# Substitutions in a minibinder against a YtkA-like protein

Target sequence: MTKSLLRLAAALGVFALGAGNARAAINDYAFELVNAQIKTGSGVIGVRLVHRQDGKPVEGAVIFATRLDMAPDDMESMTGAIEPAQSPGPGLYRFKVDLTDEGRWRISIAAKIQGETGTLQGRLIVQATP

Starting binder: EPTYEIDEETGKGKLTLLEGNTVDFTLYKDKQIWTYNGSDLEFDLIAAKISGDYLYLALKMENGDIYVLKFKKKQ

Backbone model:
């Protein structure tokens, strides 16, 4: 009857390994910008999902949250419109954006990847030019 | 716009996500499961609340970040 209590003490190490294992798997993936500069105003930003080790495209991302803001220029409350556009293929994602001001914008993307535990969170910096 | 439908008797329903994709979802006390293309995607759930026409889900990420997702009731 003491199985769970004794296993809990031993499981502290296992729990840490398990948590590390889940995070390590999601860390094999990355979002990358296709285009890092666009003109101020309405535009399209491309983002690539890849395996870090070989750079190959990865299918099966389910993006559930996005945010566009000017945090890189210390204006985090300045947000822009961001919505998905039609993807041209596996591992490629496009977003329609409205960059209202010149400067540095951050695109934050959260996704689940089919077959993986954990959440992939990317934060990418795009320049809005005159 | 993200939307939801829910069968209040079963706690099961559908979400339409940002990309227009739909998932089947099931609410449990402390987690949420989305089923997409035969795969289950699991979230730690802090809270779920319906207020007015909106479903709010507070999800906890592995690094401790909290995401509050907002879905409008599908008309």
């Amino acid at each position: 009857m003491t199985k769970s209590l004794l296993r809990l003490a031993a499981a502290l190490g296992v729990f840490a390994l398990g948590a590390g294992n889940a995070r390590a798997a999601i860390n094999d993936y990355a979002f990358e910008l296709v285009n890092a500069q666009i003109k101020t105003g309405s535009g399209v930003i491309g983002v690539r999902l890849v395996h870090r080790q070989d750079g190959k495209p990865v299918e099966g991302a389910v993006i559930f949250a996005t945010r566009l803001d000017m945090a890189p220029d210390d204006m985090e409350s300045m947000t822009g419109a961001i919505e998905p556009a039609q993807s041209p293929g596996p591992g490629l994602y496009r977003f329609k954006v409205d960059l209202t001001d010149e400067g540095r914008w951050r695109i934050s993307i959260a996704a689940k990847i089919q077959g993986e535990t954990g959440t992939l969170q990317g934060r990418l910096i795009v320049q809005a030019t005159p | 716009e993200p939307t939801y439908e829910i069968d209040e008797e079963t706690g099961k329903g559908k979400l339409t996500l940002l990309e227009g994709n739909t998932v089947d979802f099931t609410l449990y006390k402390d987690k949420q499961i989305w089923t997409y293309n035969g795969s289950d995607l699991e979230f730690d759930l802090i809270a779920a609340k319906i207020s007015g026409d909106y479903l709010y889900l507070a999800l906890k990420m592995e690094n401790g970040d909290i995401y509050v997702l907002k879905f409008k009731k599908k008309q």

The target is a YtkA-like domain-containing protein from Hyphomicrobiales. The 75-residue binder covers a site made mostly of strands, including target V62, I63, F64, A65, P84, K112 and Q121, with target Q114, G118 and T119 in an adjoining loop.

Every structure and every effect on binding described here comes from computational prediction, not from measurement. Each mutant is compared with the parent sequence, meaning the best design so far. Residues belong to the binder unless marked as the target's.

## 1. Position 38

What does G to N at position 38 do?

It is predicted to diminish binding sharply. G38 lies in a loop with no lasting target contact, yet the mutant cannot be placed reliably. The loop may need a backbone shape that glycine adopts more easily.

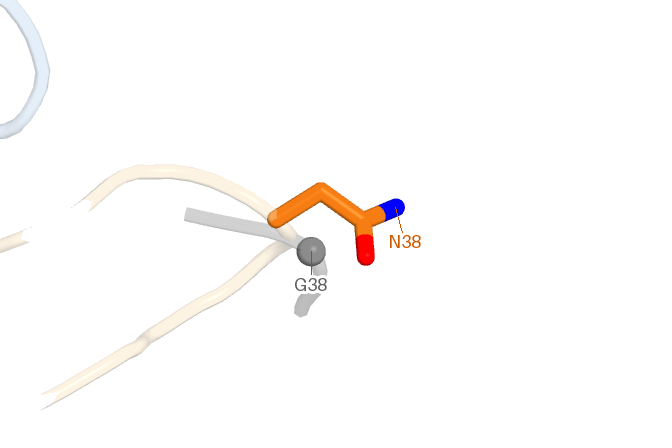
G to N at position 38, with the old side chain gray and the new one orange; target residues, blue elsewhere, are too distant to appear. Each close-up shows one of several predicted models, with close polar atoms joined by dashes; the text follows the consensus of the predictions, so the two can differ.

## 2. Positions 18 and 41

How does L to A at position 18 fare with L to Y at position 41?

The mutant greatly underperforms in silico. Loop residue L18 rests against target F64, A65 and P84, whereas alanine only grazes P84. On strand 5, Y41 keeps target V62 and K112, adds I113 and Q114, and hydrogen-bonds to the target's G60 backbone. Lost packing, including some by Y36 and L69, may outweigh these gains, but neither substitution is tested alone.

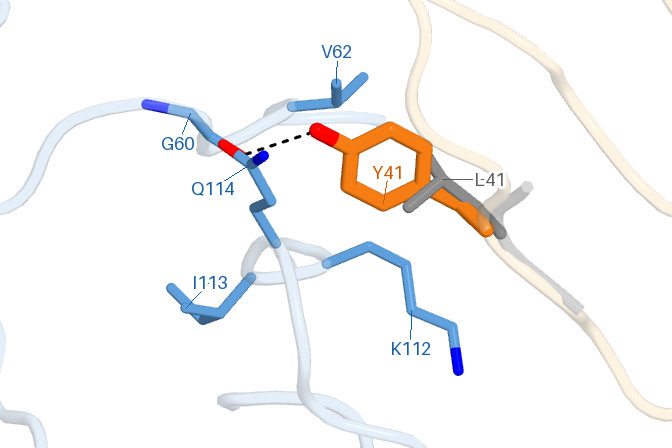
L to Y at position 41, with target G60, V62, K112, I113 and Q114.

## 3. Positions 17 and 39

What follows from L to W at position 17 plus S to Y at position 39?

This is a much poorer predicted binder, with no dependable pose. In the parent sequence, L17 on strand 2 brushes target V62 and I63, and S39 on strand 5 meets target Q114. Either new ring might be too bulky.

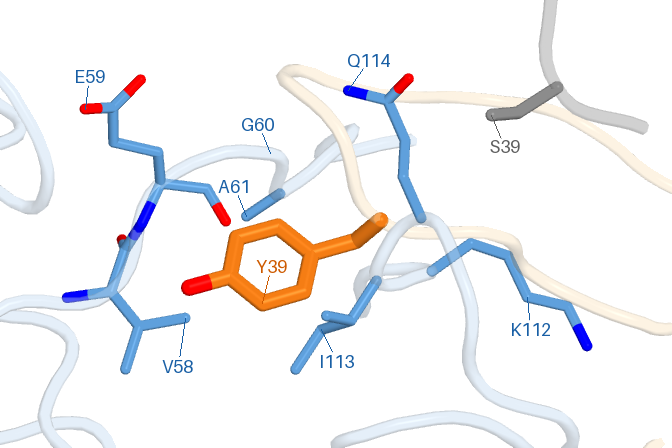
S to Y at position 39, overlaid on the parent pose near target G60, K112 and Q114.

## 4. Position 19

Does E to Q at position 19 matter?

It is predicted to boost binding, and the mutant becomes the parent sequence. Loop residue E19 lies against target I63 and P84, while glutamine only skims these and target F95. Removing a charge from a nonpolar patch is therefore a likelier explanation than closer packing.

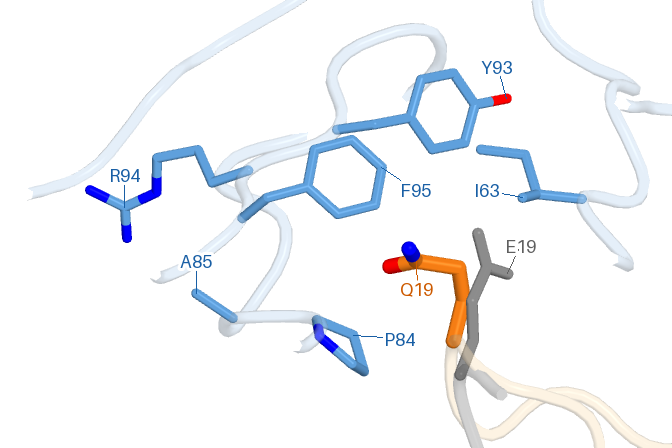
E to Q at position 19, with target I63, P84, Y93 and F95.

## 5. Position 63

What is the effect of N to E at position 63?

The mutant underperforms in silico. This loop position gives up a faint contact with target Q121, and D65 loses its salt bridge to target R123. Another negative charge near D65 may disturb that pairing.

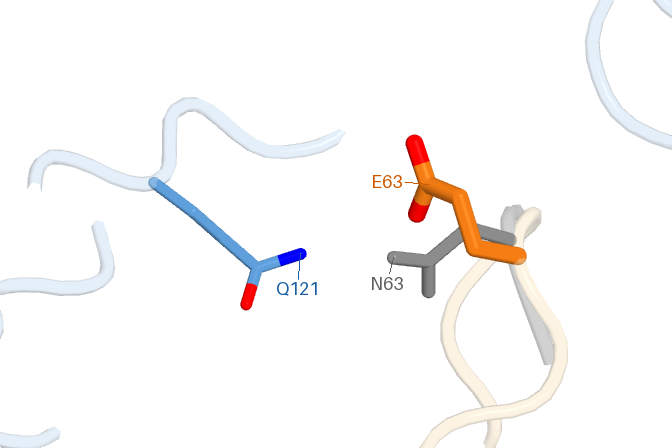
N to E at position 63 near target Q121, with the parent overlaid on the new pose.

## 6. Position 43

How does the binder respond to F to V at position 43?

The substitution is predicted to be strongly deleterious, leaving no credible pose. F43 on strand 5 contacts target F64 and K112, and valine is probably too short to reach both.

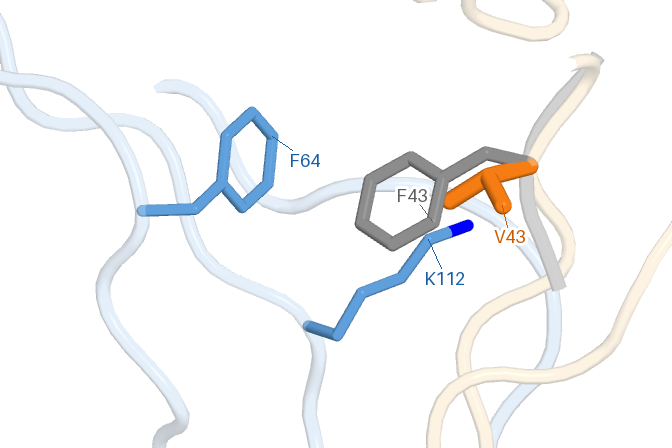
F to V at position 43, overlaid on the parent pose beside target F64 and K112.

## 7. Positions 43 and 62

What about F to Q at position 43 with E to D at position 62?

Together they are predicted to diminish binding greatly, and the binder's placement becomes uncertain. A polar amide replaces the ring beside target F64, while the loop side chain touching target G118 is shortened. Either could be responsible.

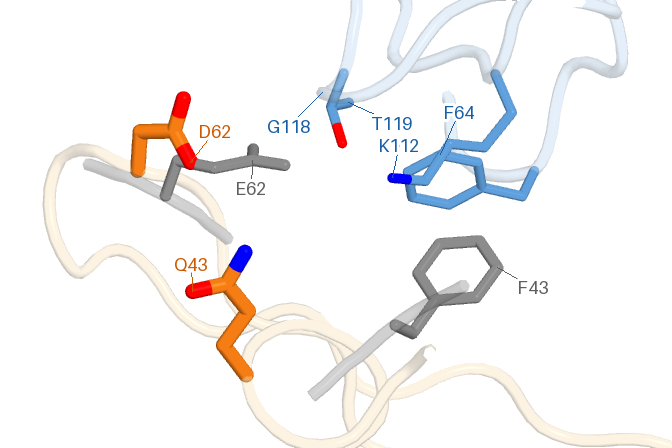
F to Q at position 43 and E to D at position 62, overlaid on the parent pose with target F64, K112, G118 and T119.

## 8. Positions 41 and 61

How do L to A at position 41 and M to W at position 61 combine?

They give a far poorer predicted binder in a different pose. On strand 6, W61 retains methionine's contacts with target F64 and T119 and adds target A65, A110 and Q121. However, A41 lets go of target V62 and K112. The missing leucine, the larger ring or both may displace the binder.

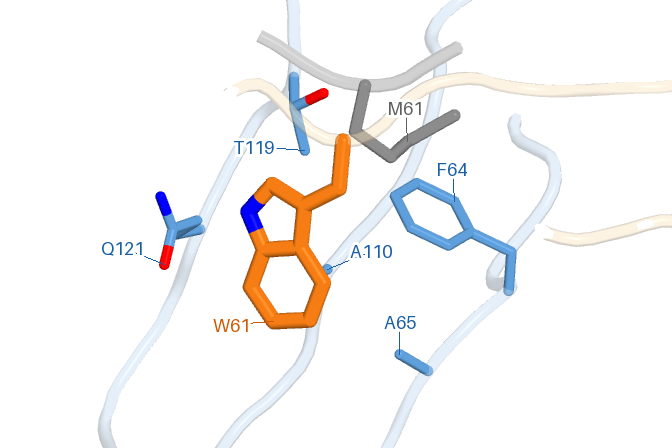
M to W at position 61 in the new pose, with target F64, A65, A110, T119 and Q121.

## 9. Position 62

What happens with E to Q at position 62?

The mutant underperforms in silico by a wide margin and finds no reliable pose. Glutamine is similar in size, so the contact with target G118 does not explain this. Glutamate's charge may matter, perhaps by attracting nearby target K112.

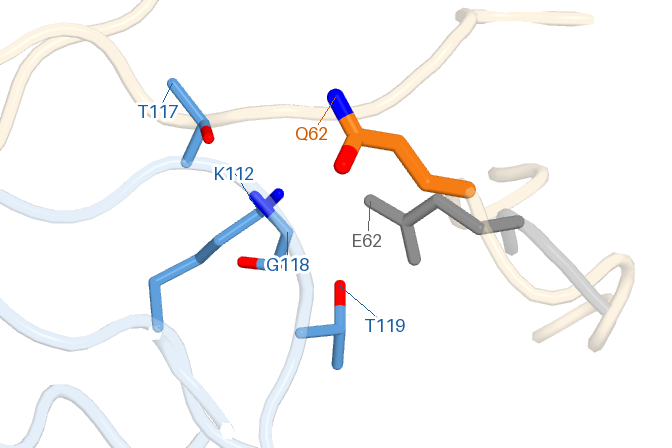
E to Q at position 62, overlaid on the parent pose with target K112, G118 and T119.

## 10. Positions 41 and 67

Where do L to F at position 41 and Y to F at position 67 lead?

The mutant outperforms the parent sequence in silico and replaces it. F41 keeps target V62 and K112 and extends to target I113 and Q114. On strand 7, F67 still touches target A65, A110 and Q121, but loses the hydrogen bond to Q121 and the packing against target F64. The broader reach of F41 is a plausible cause, though the two effects cannot be separated.

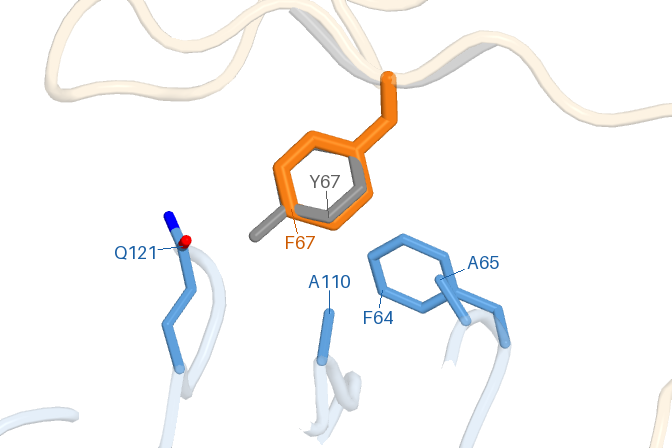
Y to F at position 67 in the new pose, with target F64, A65, A110 and Q121.

## 11. Positions 19 and 63

What results from Q to I at position 19 alongside N to E at position 63?

The pair is predicted to be highly deleterious. I19 settles against target I63, P84 and Y93, and E63 forms a salt bridge with target R23, but Y36 loses its packing and backbone hydrogen bond with target Q114. E63 is suspect because it also underperforms alone, although isoleucine may contribute.

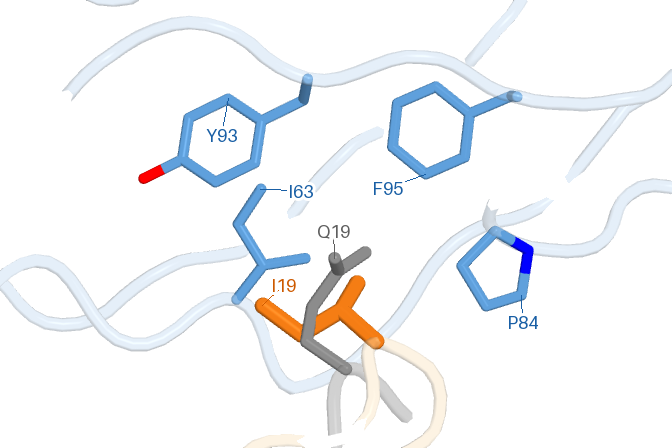
Q to I at position 19, with target I63, P84, Y93 and F95.

## 12. Positions 62 and 65

How does E to Q at position 62 fare with D to L at position 65?

The result is a much poorer predicted binder. In the parent sequence, E62 forms a salt bridge with target K112, and D65 on strand 7 forms one with target R123. Both vanish, the pose shifts, and Y36 releases target Q114. Q62 still hydrogen-bonds to the target's T119 backbone, which suggests that the lost charges matter.

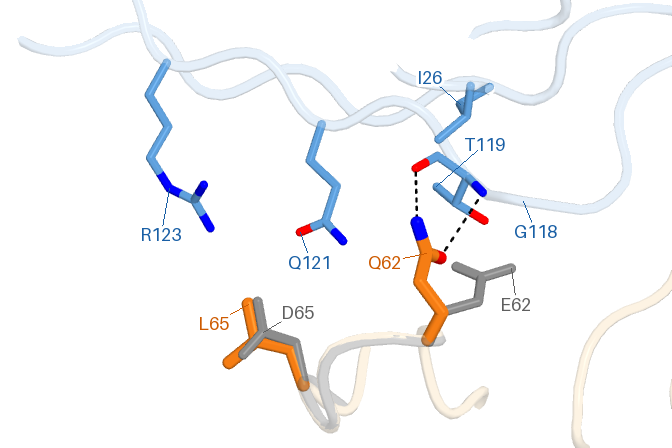
E to Q at position 62 and D to L at position 65 in the new pose, with target G118, T119, Q121 and R123.

## 13. Position 43

What does F to I at position 43 do?

It is predicted to diminish binding. Isoleucine keeps target K112 but loses target F64, and new contacts elsewhere, including L59 against that ring, apparently do not compensate. Taken with the valine result, this suggests that a smaller hydrophobic side chain is not enough.

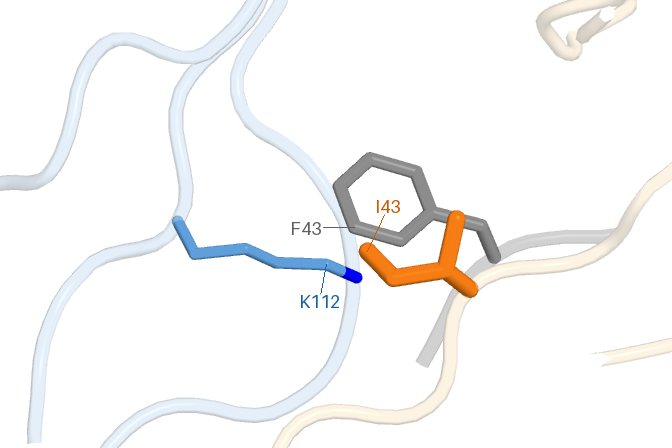
F to I at position 43 in the new pose, beside target K112.

## 14. Position 19

How does Q to F at position 19 compare?

It is predicted to be beneficial and is carried forward. Phenylalanine packs against target I63, P84, Y93 and F95, which glutamine only brushes. L17 also gains packing with target V62, and L18 with target P84. An uncharged ring seems well matched to this nonpolar, partly aromatic patch.

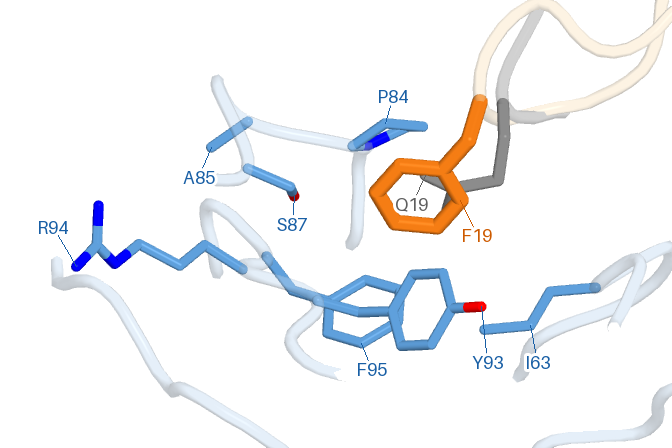
Q to F at position 19, with target I63, P84, Y93 and F95.

## 15. Position 22

What is the effect of T to I at position 22?

It is predicted to be roughly neutral, and the parent sequence stays. Neither side chain makes a persistent target contact from this spot on strand 3.

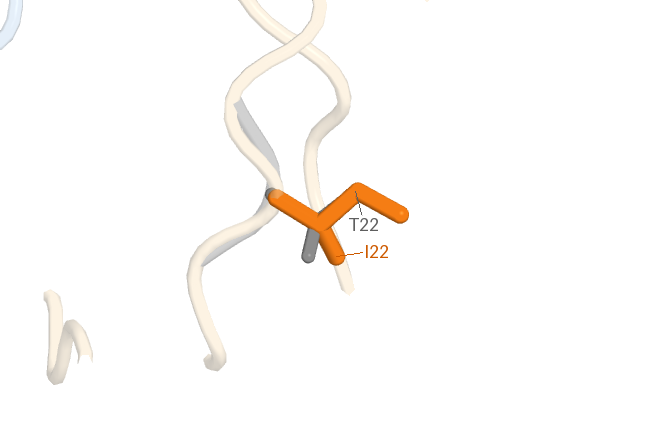
T to I at position 22, with no target residue near enough to draw.

## 16. Position 38

How does G to N at position 38 fare in the current parent sequence?

Again the mutant greatly underperforms in silico, without a trustworthy pose. G38 still has no stable target contact, so loop geometry remains the likely reason.

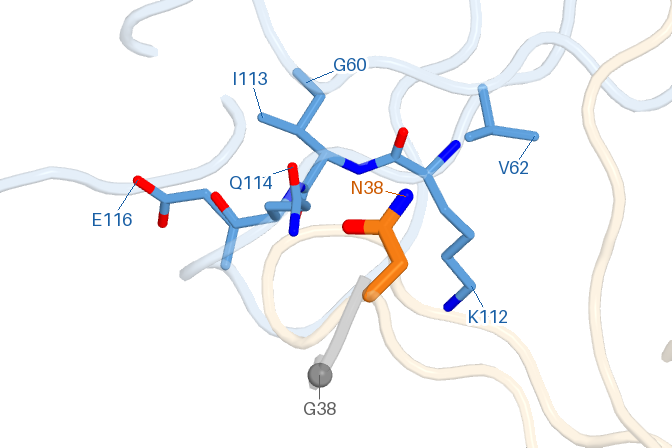
G to N at position 38, overlaid on the parent pose near target G60, V62, K112 and Q114.

## What the target wants

The best design overall: EPTYEIDEETGKGKLTLLFGNTVDFTLYKDKQIWTYNGSDFEFDLIAAKISGDYLYLALKMENGDIFVLKFKKKQ

It carries E to F at position 19, L to F at position 41 and Y to F at position 67. It is a far better predicted binder than the start, with a confidently modelled interface.

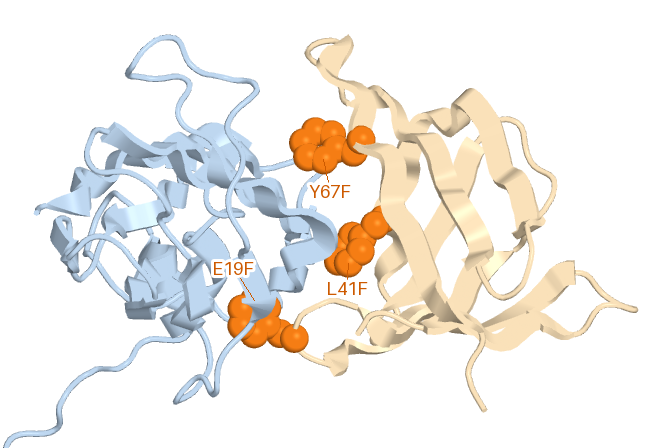
The final complex, with the target pale blue, the binder pale orange and the substituted side chains as orange spheres.

The predictions favor phenylalanine at position 19 against target I63, P84, Y93 and F95, and at position 43 against target F64 and K112. F41, spanning target V62 and K112 to Q114, and F67, over target A65 and A110, are favored as a pair. L18, W34 and M61 add nonpolar cover around target F64.

Among the polar contacts, the predictions favor acidic E62 and D65 opposite target K112 and R123, with Y36 and S39 holding target Q114. They argue against replacing G38 with asparagine, shrinking F43, neutralizing E62 or putting glutamate at position 63. Alanine at 18 or 41 and large rings at 17, 39 or 61 also look risky, though that evidence comes only from double mutants.